Student: An arginine on one of the target's helices meets all three heavy-chain binding loops of this antibody Fv. The target is a YCII-related domain-containing protein from Bacteroidota.

Target sequence: MRKLKLIWDFKGPDGKKTAEHHLIHLKEYVERKDFDFIASGVEAVSENHHLAFVAVEEANMIEVRDDLRPHRGQLWTKTD

Starting antibody: VH: EVQLQQSGAELVKPGASVKLSCTASGFTSDLDEFHWVKQRPEQGLEWIGRIYLLNGDTKYDPKFQGKATITADTSSNSAYLQLSSLTSEDTAVYYCSRDDFKEGRDYWGQGTLVTVSA VL: DIQMTQSPSSLSASLGGKVTITCKASQDVRKPLAWYQHKPGKGPRLLIHYGSILQPGIPSRFSGSGSGRDYSFSISNLEPEDIATYYCLQDFRLPTFGGGTKLEIK

This is the structural model for those sequences.
Amino acid sequence: MRKLKLIWDFKGPDGKKTAEHHLIHLKEYVERKDFDFIASGVEAVSENHHLAFVAVEEANMIEVRDDLRPHRGQLWTKTD
Amino acid sequence: EVQLQQSGAELVKPGASVKLSCTASGFTSDLDEFHWVKQRPEQGLEWIGRIYLLNGDTKYDPKFQGKATITADTSSNSAYLQLSSLTSEDTAVYYCSRDDFKEGRDYWGQGTLVTVSA
Amino acid sequence: DIQMTQSPSSLSASLGGKVTITCKASQDVRKPLAWYQHKPGKGPRLLIHYGSILQPGIPSRFSGSGSGRDYSFSISNLEPEDIATYYCLQDFRLPTFGGGTKLEIK
Repeated sequence: MRKLKLIWDFKGPDGKKTAEHHLIHLKEYVERKDFDFIASGVEAVSENHHLAFVAVEEANMIEVRDDLRPHRGQLWTKTD
Repeated sequence: EVQLQQSGAELVKPGASVKLSCTASGFTSDLDEFHWVKQRPEQGLEWIGRIYLLNGDTKYDPKFQGKATITADTSSNSAYLQLSSLTSEDTAVYYCSRDDFKEGRDYWGQGTLVTVSA
Repeated sequence: DIQMTQSPSSLSASLGGKVTITCKASQDVRKPLAWYQHKPGKGPRLLIHYGSILQPGIPSRFSGSGSGRDYSFSISNLEPEDIATYYCLQDFRLPTFGGGTKLEIK
């Protein structure tokens, strides 16, 4: 079963701060669920572009996408 | 290159059913979803529902529950909207869209006019 | 169920000018709000996703802002190609379009 990285992009000078705030909301969201994120975090794409992400099992992907509407997604790998 | 092509206009009688199609080209991902949207003459846009290609999971606006049925065929890169028990309220242009989840953007078809007339 | 109130329903502006359209949600929609351009005979075109994120290929004269229940969309340096109807779409729960704003350029 595949694992998915779900991504929110935040651009501009406040991108990192906004991504960090979004990650807090993502962690609060999953506290009410019967599953947990495989991983979560913030990554710098560039100086003015940060992303927040969560990794989920494929079985939970639709629920999370419907609830949180990530901007985009890709396969999650161990090195990813 | 990337396109959504919708089936042609339909002229149908009240009480009948119709099935509209939307075929995507240039897509390869099963992580995408198709959406259907209705626009009555001189009215705004209304979301009907969506289908995830991954497993065929559907979600509908309650107003269309029982009226609309959305299906997909991954072998033909197509989604379908079936409308049942047609009335004059169903006369509209119907749009399909597909997200490109990897790129975070969407694509839309040209619309299909359905006219329900006695 | 979230109601979207889009204002104004129509407006007229001059070439090179600036216009602003608003959408107000009946409850907090958590930023999954999009802005679409729709021209007759064509499918809608996504301009802005997640309140303020400009889609690839969309000119920077289009912009969006807002949070919670209140969202704004602006077009600066208006061009003839901008004649269209514009819609907000919230996608927090059940996707819901605003009523639309018809833009004319005089």

What surrounds that arginine?

Tutor: Numbering sequentially along each chain, it is target R65, and heavy-chain L31, E33, Y52 and F101 all contact it. The site also includes target R2, R69 and R72, acidic E58 and D66, and hydrophobic L4, L6, M61 and I62. Every structure and outcome here is a computed prediction, unconfirmed by experiment.

Student: Where does the heavy-chain K102E mutant land relative to the start?

Tutor: Above it in the predictions, so it becomes the parent sequence, the best design so far and the base for further swaps. Both side chains only graze target R72 and G73, while heavy-chain L31 gains packing on target M61. Removing a positive charge near so many arginines plausibly helps.

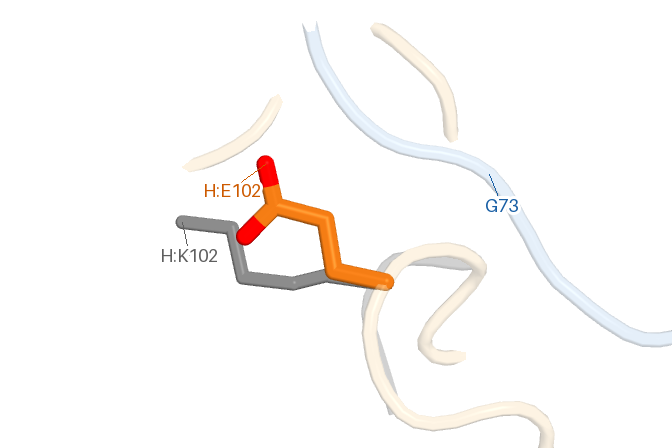
Heavy-chain K102E near target G73, with the old side chain gray, the new one orange and the target blue. Each close-up shows one of several predicted models, with close polar atoms joined by dashes; some don't hold up in repeat predictions, and the text doesn't count them.

Student: Does light-chain I53M leave binding unchanged?

Tutor: No, predicted binding goes up, and the swap is kept. Isoleucine only brushes target D9 and H71, whereas methionine rests against target D9 and K11. Its longer, flexible side chain probably reaches that edge more easily.

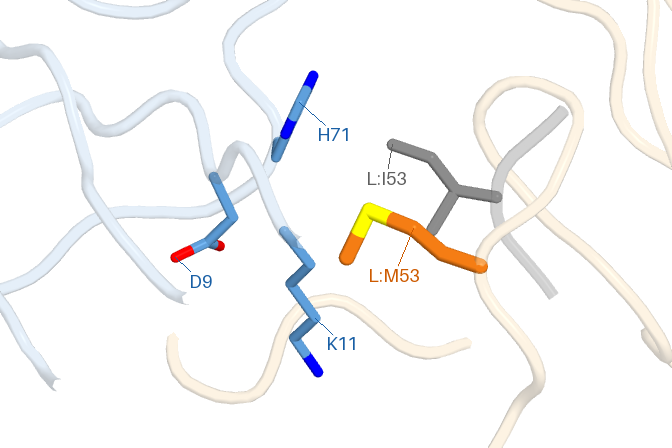
Light-chain I53M with target D9, K11 and H71.

Student: Would light-chain M53K strengthen the grip?

Tutor: No, it greatly weakens the modelled grip, so methionine stays. Lysine loses the packing on target K11 and hardly reaches D9, perhaps because K11 repels it. Elsewhere, heavy-chain D99 shifts its salt bridge from target R65 to R69.

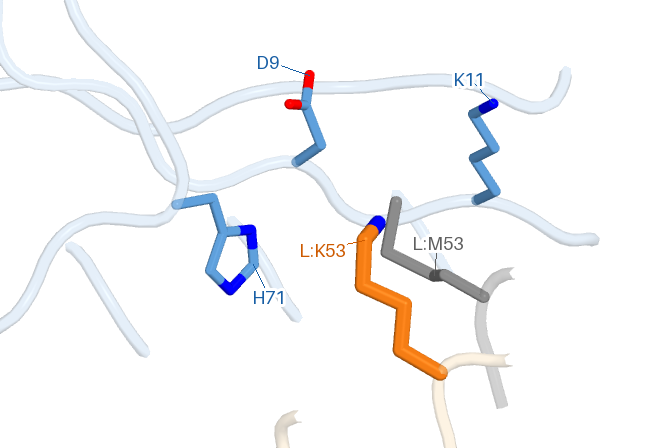
Light-chain M53K with target D9, K11 and H71.

Student: Where does heavy-chain Y52E land relative to the parent sequence?

Tutor: Far below it, by prediction. Tyrosine lies against target I62 and R65 and hydrogen-bonds to R69. Glutamate forms a salt bridge with target R65, but sits near negatively charged D66, and heavy-chain D99 loses its own bridge. The new charge pair seems a poor substitute for the ring.

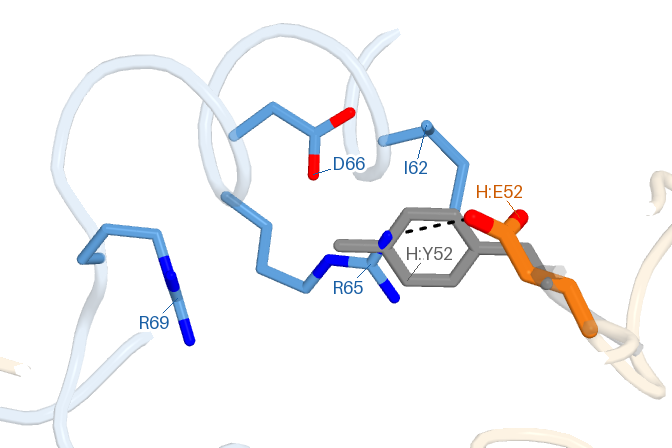
Heavy-chain Y52E with target I62, R65, D66 and R69.

Student: Is binding unchanged by heavy-chain L31P?

Tutor: No, computed binding drops sharply. Leucine packs against target L4, and its backbone hydrogen-bonds to target R65. Proline keeps no stable contact, and heavy-chain L54 also comes off target E58. Proline's constrained backbone may reshape the loop and disturb the fit.

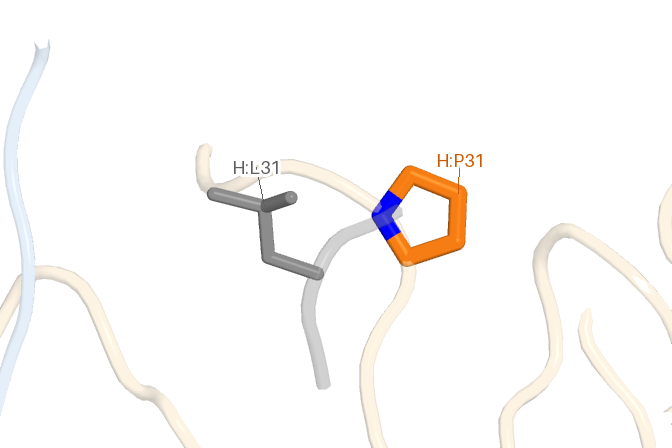
Heavy-chain L31P, with the old binder overlaid on the new pose and no target residue near enough to draw.

Student: Would heavy-chain G104N tighten the hold?

Tutor: No, predicted binding stays roughly where it was, and glycine remains. Asparagine settles against target H71 and R72, which glycine scarcely reaches, but the added contact brings no evident benefit.

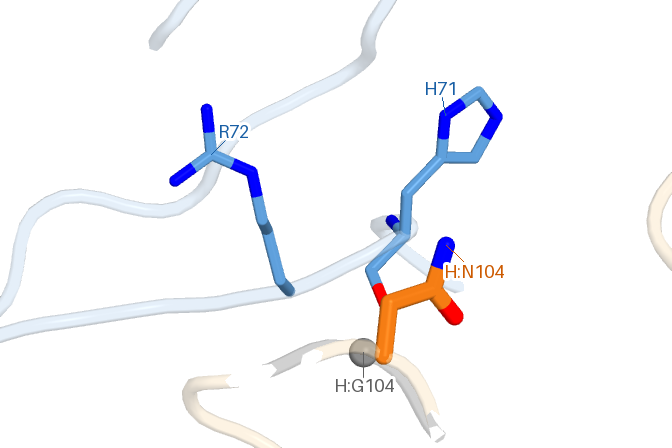
Heavy-chain G104N with target H71 and R72.

Student: How does the heavy-chain D57N mutant compare with the parent sequence?

Tutor: It is predicted to be on par and is not adopted. Asparagine keeps the packing on target I62 and removes a negative charge beside target D66. That repulsion apparently costs little.

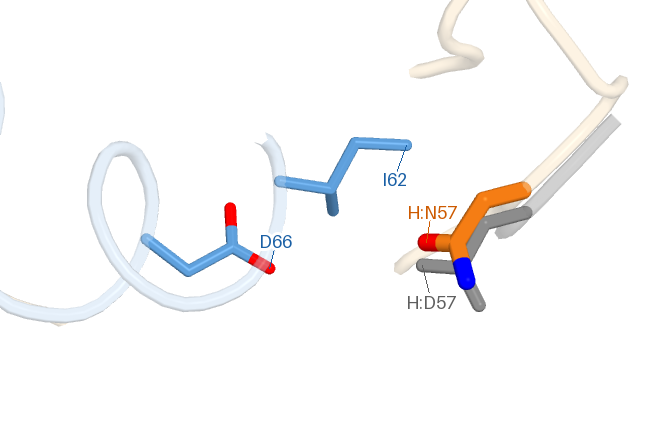
Heavy-chain D57N with target I62 and D66.

Student: Does heavy-chain D30S leave binding as it is?

Tutor: No, modelled binding goes down. Aspartate forms a salt bridge with target R2, which neutral serine merely skims. That suggests the charge pair matters.

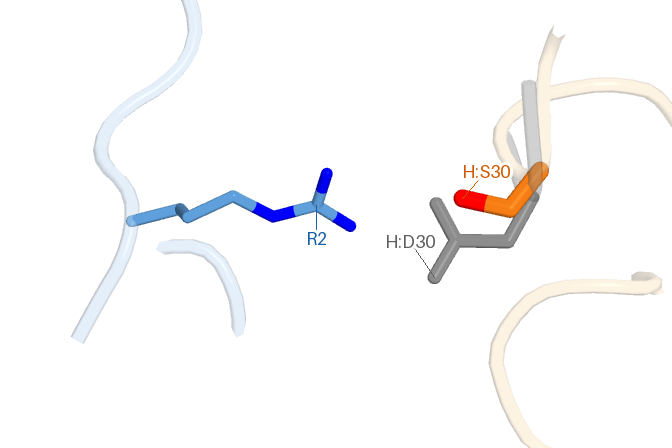
Heavy-chain D30S with target R2.

Student: Would heavy-chain L31V strengthen the grip?

Tutor: No, the expected grip is weaker. Valine keeps the backbone hydrogen bond to target R65 and packs against target L4 and M61, so the contacts do not explain the loss. Its shorter, beta-branched shape may fit less comfortably.

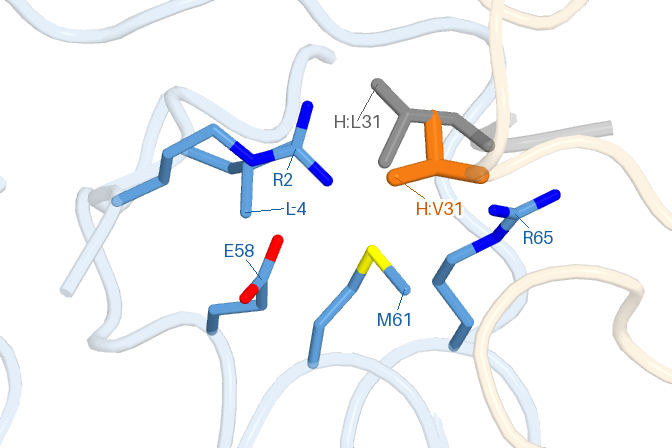
Heavy-chain L31V with target R2, L4, E58, M61 and R65.

Student: Where does heavy-chain E102T land?

Tutor: Level with the parent sequence in the predictions, so glutamate stays. Both residues lightly touch target R72 and G73, though heavy-chain D99 loses its bridge to target R65. Since a neutral residue serves equally well, the earlier gain probably comes from removing lysine.

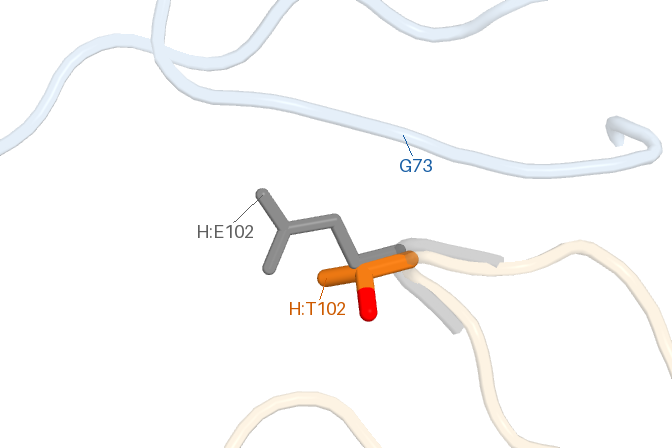
Heavy-chain E102T near target G73.

Student: Does heavy-chain D30M leave binding unchanged?

Tutor: No, predicted binding falls steeply. The salt bridge to target R2 disappears, and methionine finds no lasting contact. Serine at least remains polar and within reach of that arginine, which may explain its smaller penalty.

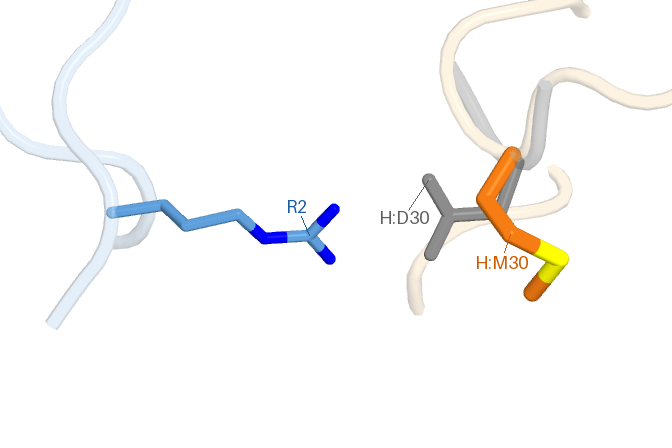
Heavy-chain D30M with target R2.

Student: Would heavy-chain D99F strengthen the hold on the target?

Tutor: Yes, it strengthens computed binding and joins the parent sequence. Aspartate's salt bridge to target R65 is lost, and phenylalanine only grazes target H71, so the contacts do not account for the gain. The ring might support the antibody's own loop packing, but that is conjecture.

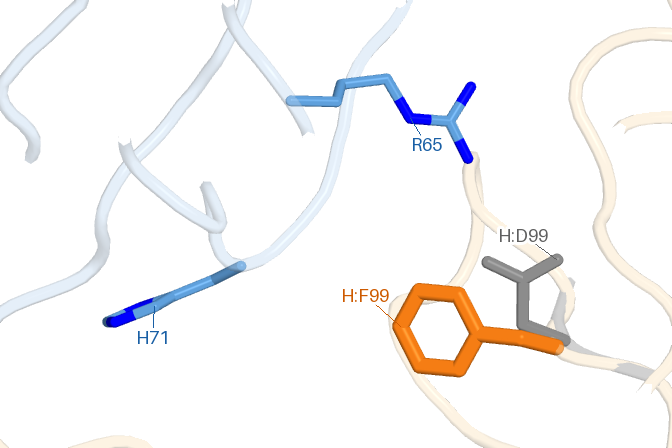
Heavy-chain D99F with target R65 and H71.

Student: Where does heavy-chain D57P fall relative to this parent sequence?

Tutor: On par, as modelled, so aspartate stays. Proline removes the like charge near target D66 and rests on I62. Meanwhile, light-chain K31 gains a hydrogen bond to the backbone of target R69, but heavy-chain R50 brings its positive charge near that arginine. These effects may offset each other.

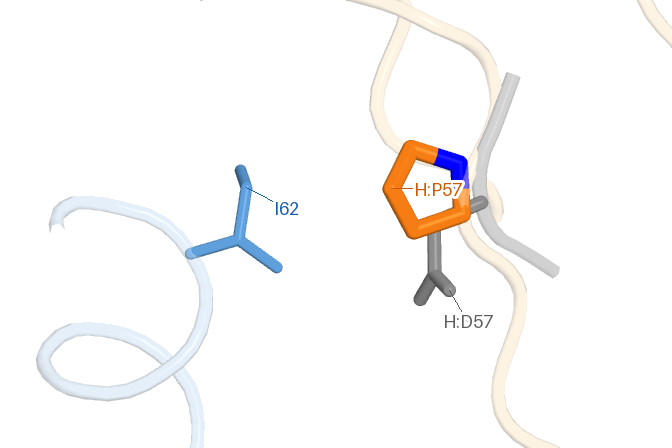
Heavy-chain D57P with target I62.

Student: Is binding the same with heavy-chain F101W?

Tutor: No, predicted binding declines. Phenylalanine nestles among target L6, R65, P70, R72 and G73. Tryptophan keeps the backbone hydrogen bond with target G73 but trades L6, P70 and R72 for L4 and Q74. Heavy-chain Y52 also loses its hydrogen bonds to target D66 and R69. The larger ring seems too bulky to sit the same way.

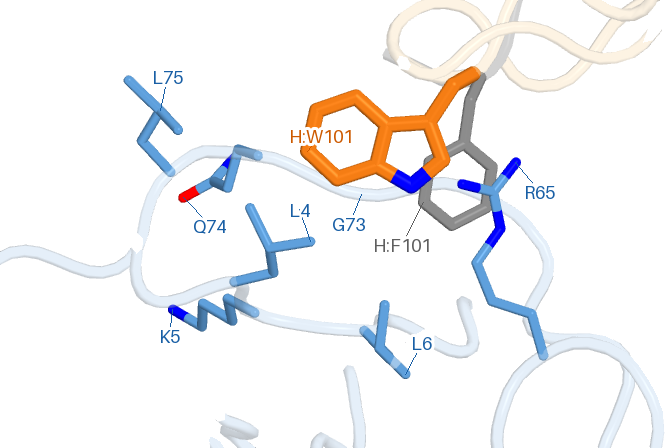
Heavy-chain F101W with target L4, L6, R65, G73 and Q74.

Student: Would heavy-chain E103V improve the grip?

Tutor: No, expected binding stays about the same, and the swap is not kept. Either side chain only brushes target R72, so there is no salt bridge with the target to lose.

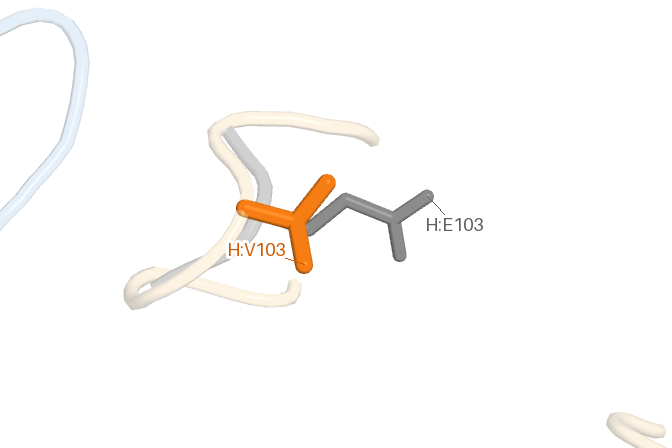
Heavy-chain E103V, with no target residue close enough to draw.

Student: Where does the light-chain Y50M mutant land?

Tutor: On par by prediction, so tyrosine remains. Methionine still leans on target H71 but lacks tyrosine's hydrogen bond to the backbone of target P70. Light-chain M53 picks up packing on target K11, which may compensate, or the bond may simply contribute little.

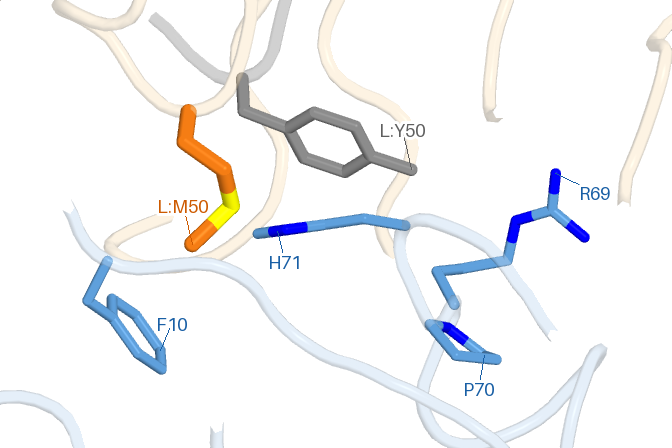
Light-chain Y50M with target F10, R69, P70 and H71.

Student: Which design comes out best overall?

Tutor: The one carrying heavy-chain D99F/K102E and light-chain I53M. It is predicted to bind far better than the start, with a confidently modelled interface.

Its sequence: VH: EVQLQQSGAELVKPGASVKLSCTASGFTSDLDEFHWVKQRPEQGLEWIGRIYLLNGDTKYDPKFQGKATITADTSSNSAYLQLSSLTSEDTAVYYCSRFDFEEGRDYWGQGTLVTVSA VL: DIQMTQSPSSLSASLGGKVTITCKASQDVRKPLAWYQHKPGKGPRLLIHYGSMLQPGIPSRFSGSGSGRDYSFSISNLEPEDIATYYCLQDFRLPTFGGGTKLEIK

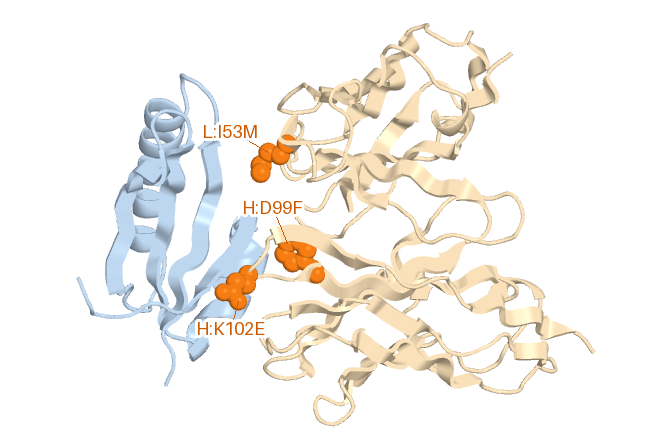
The final complex, with the target pale blue, the binder pale orange, and heavy-chain D99F/K102E and light-chain I53M as orange spheres.

Student: So what does this target want from a binder?

Tutor: The predictions favor well-fitted hydrophobic and aromatic side chains around target R65: heavy-chain L31 against target L4 and M61, heavy-chain Y52 against target I62, and heavy-chain F101 beside target L6 and G73. They also favor an acid at heavy-chain 30 to pair with target R2. Salt bridges persist from heavy-chain E33 to target R65 and R69, heavy-chain R50 to target D66, and light-chain D91 to target R69, though no swap tests them.

Around that core, they favor methionine at light-chain 53, phenylalanine over aspartate at heavy-chain 99, and an acidic or neutral residue at heavy-chain 102. Heavy-chain 57, 103 and 104 and light-chain 50 tolerate the swaps tried.

They disfavor lysine at light-chain 53 or heavy-chain 102. In the heavy chain, they also count against losing the charge at 30, placing proline or valine at 31, replacing the ring at 52 with an acid, and enlarging the ring at 101.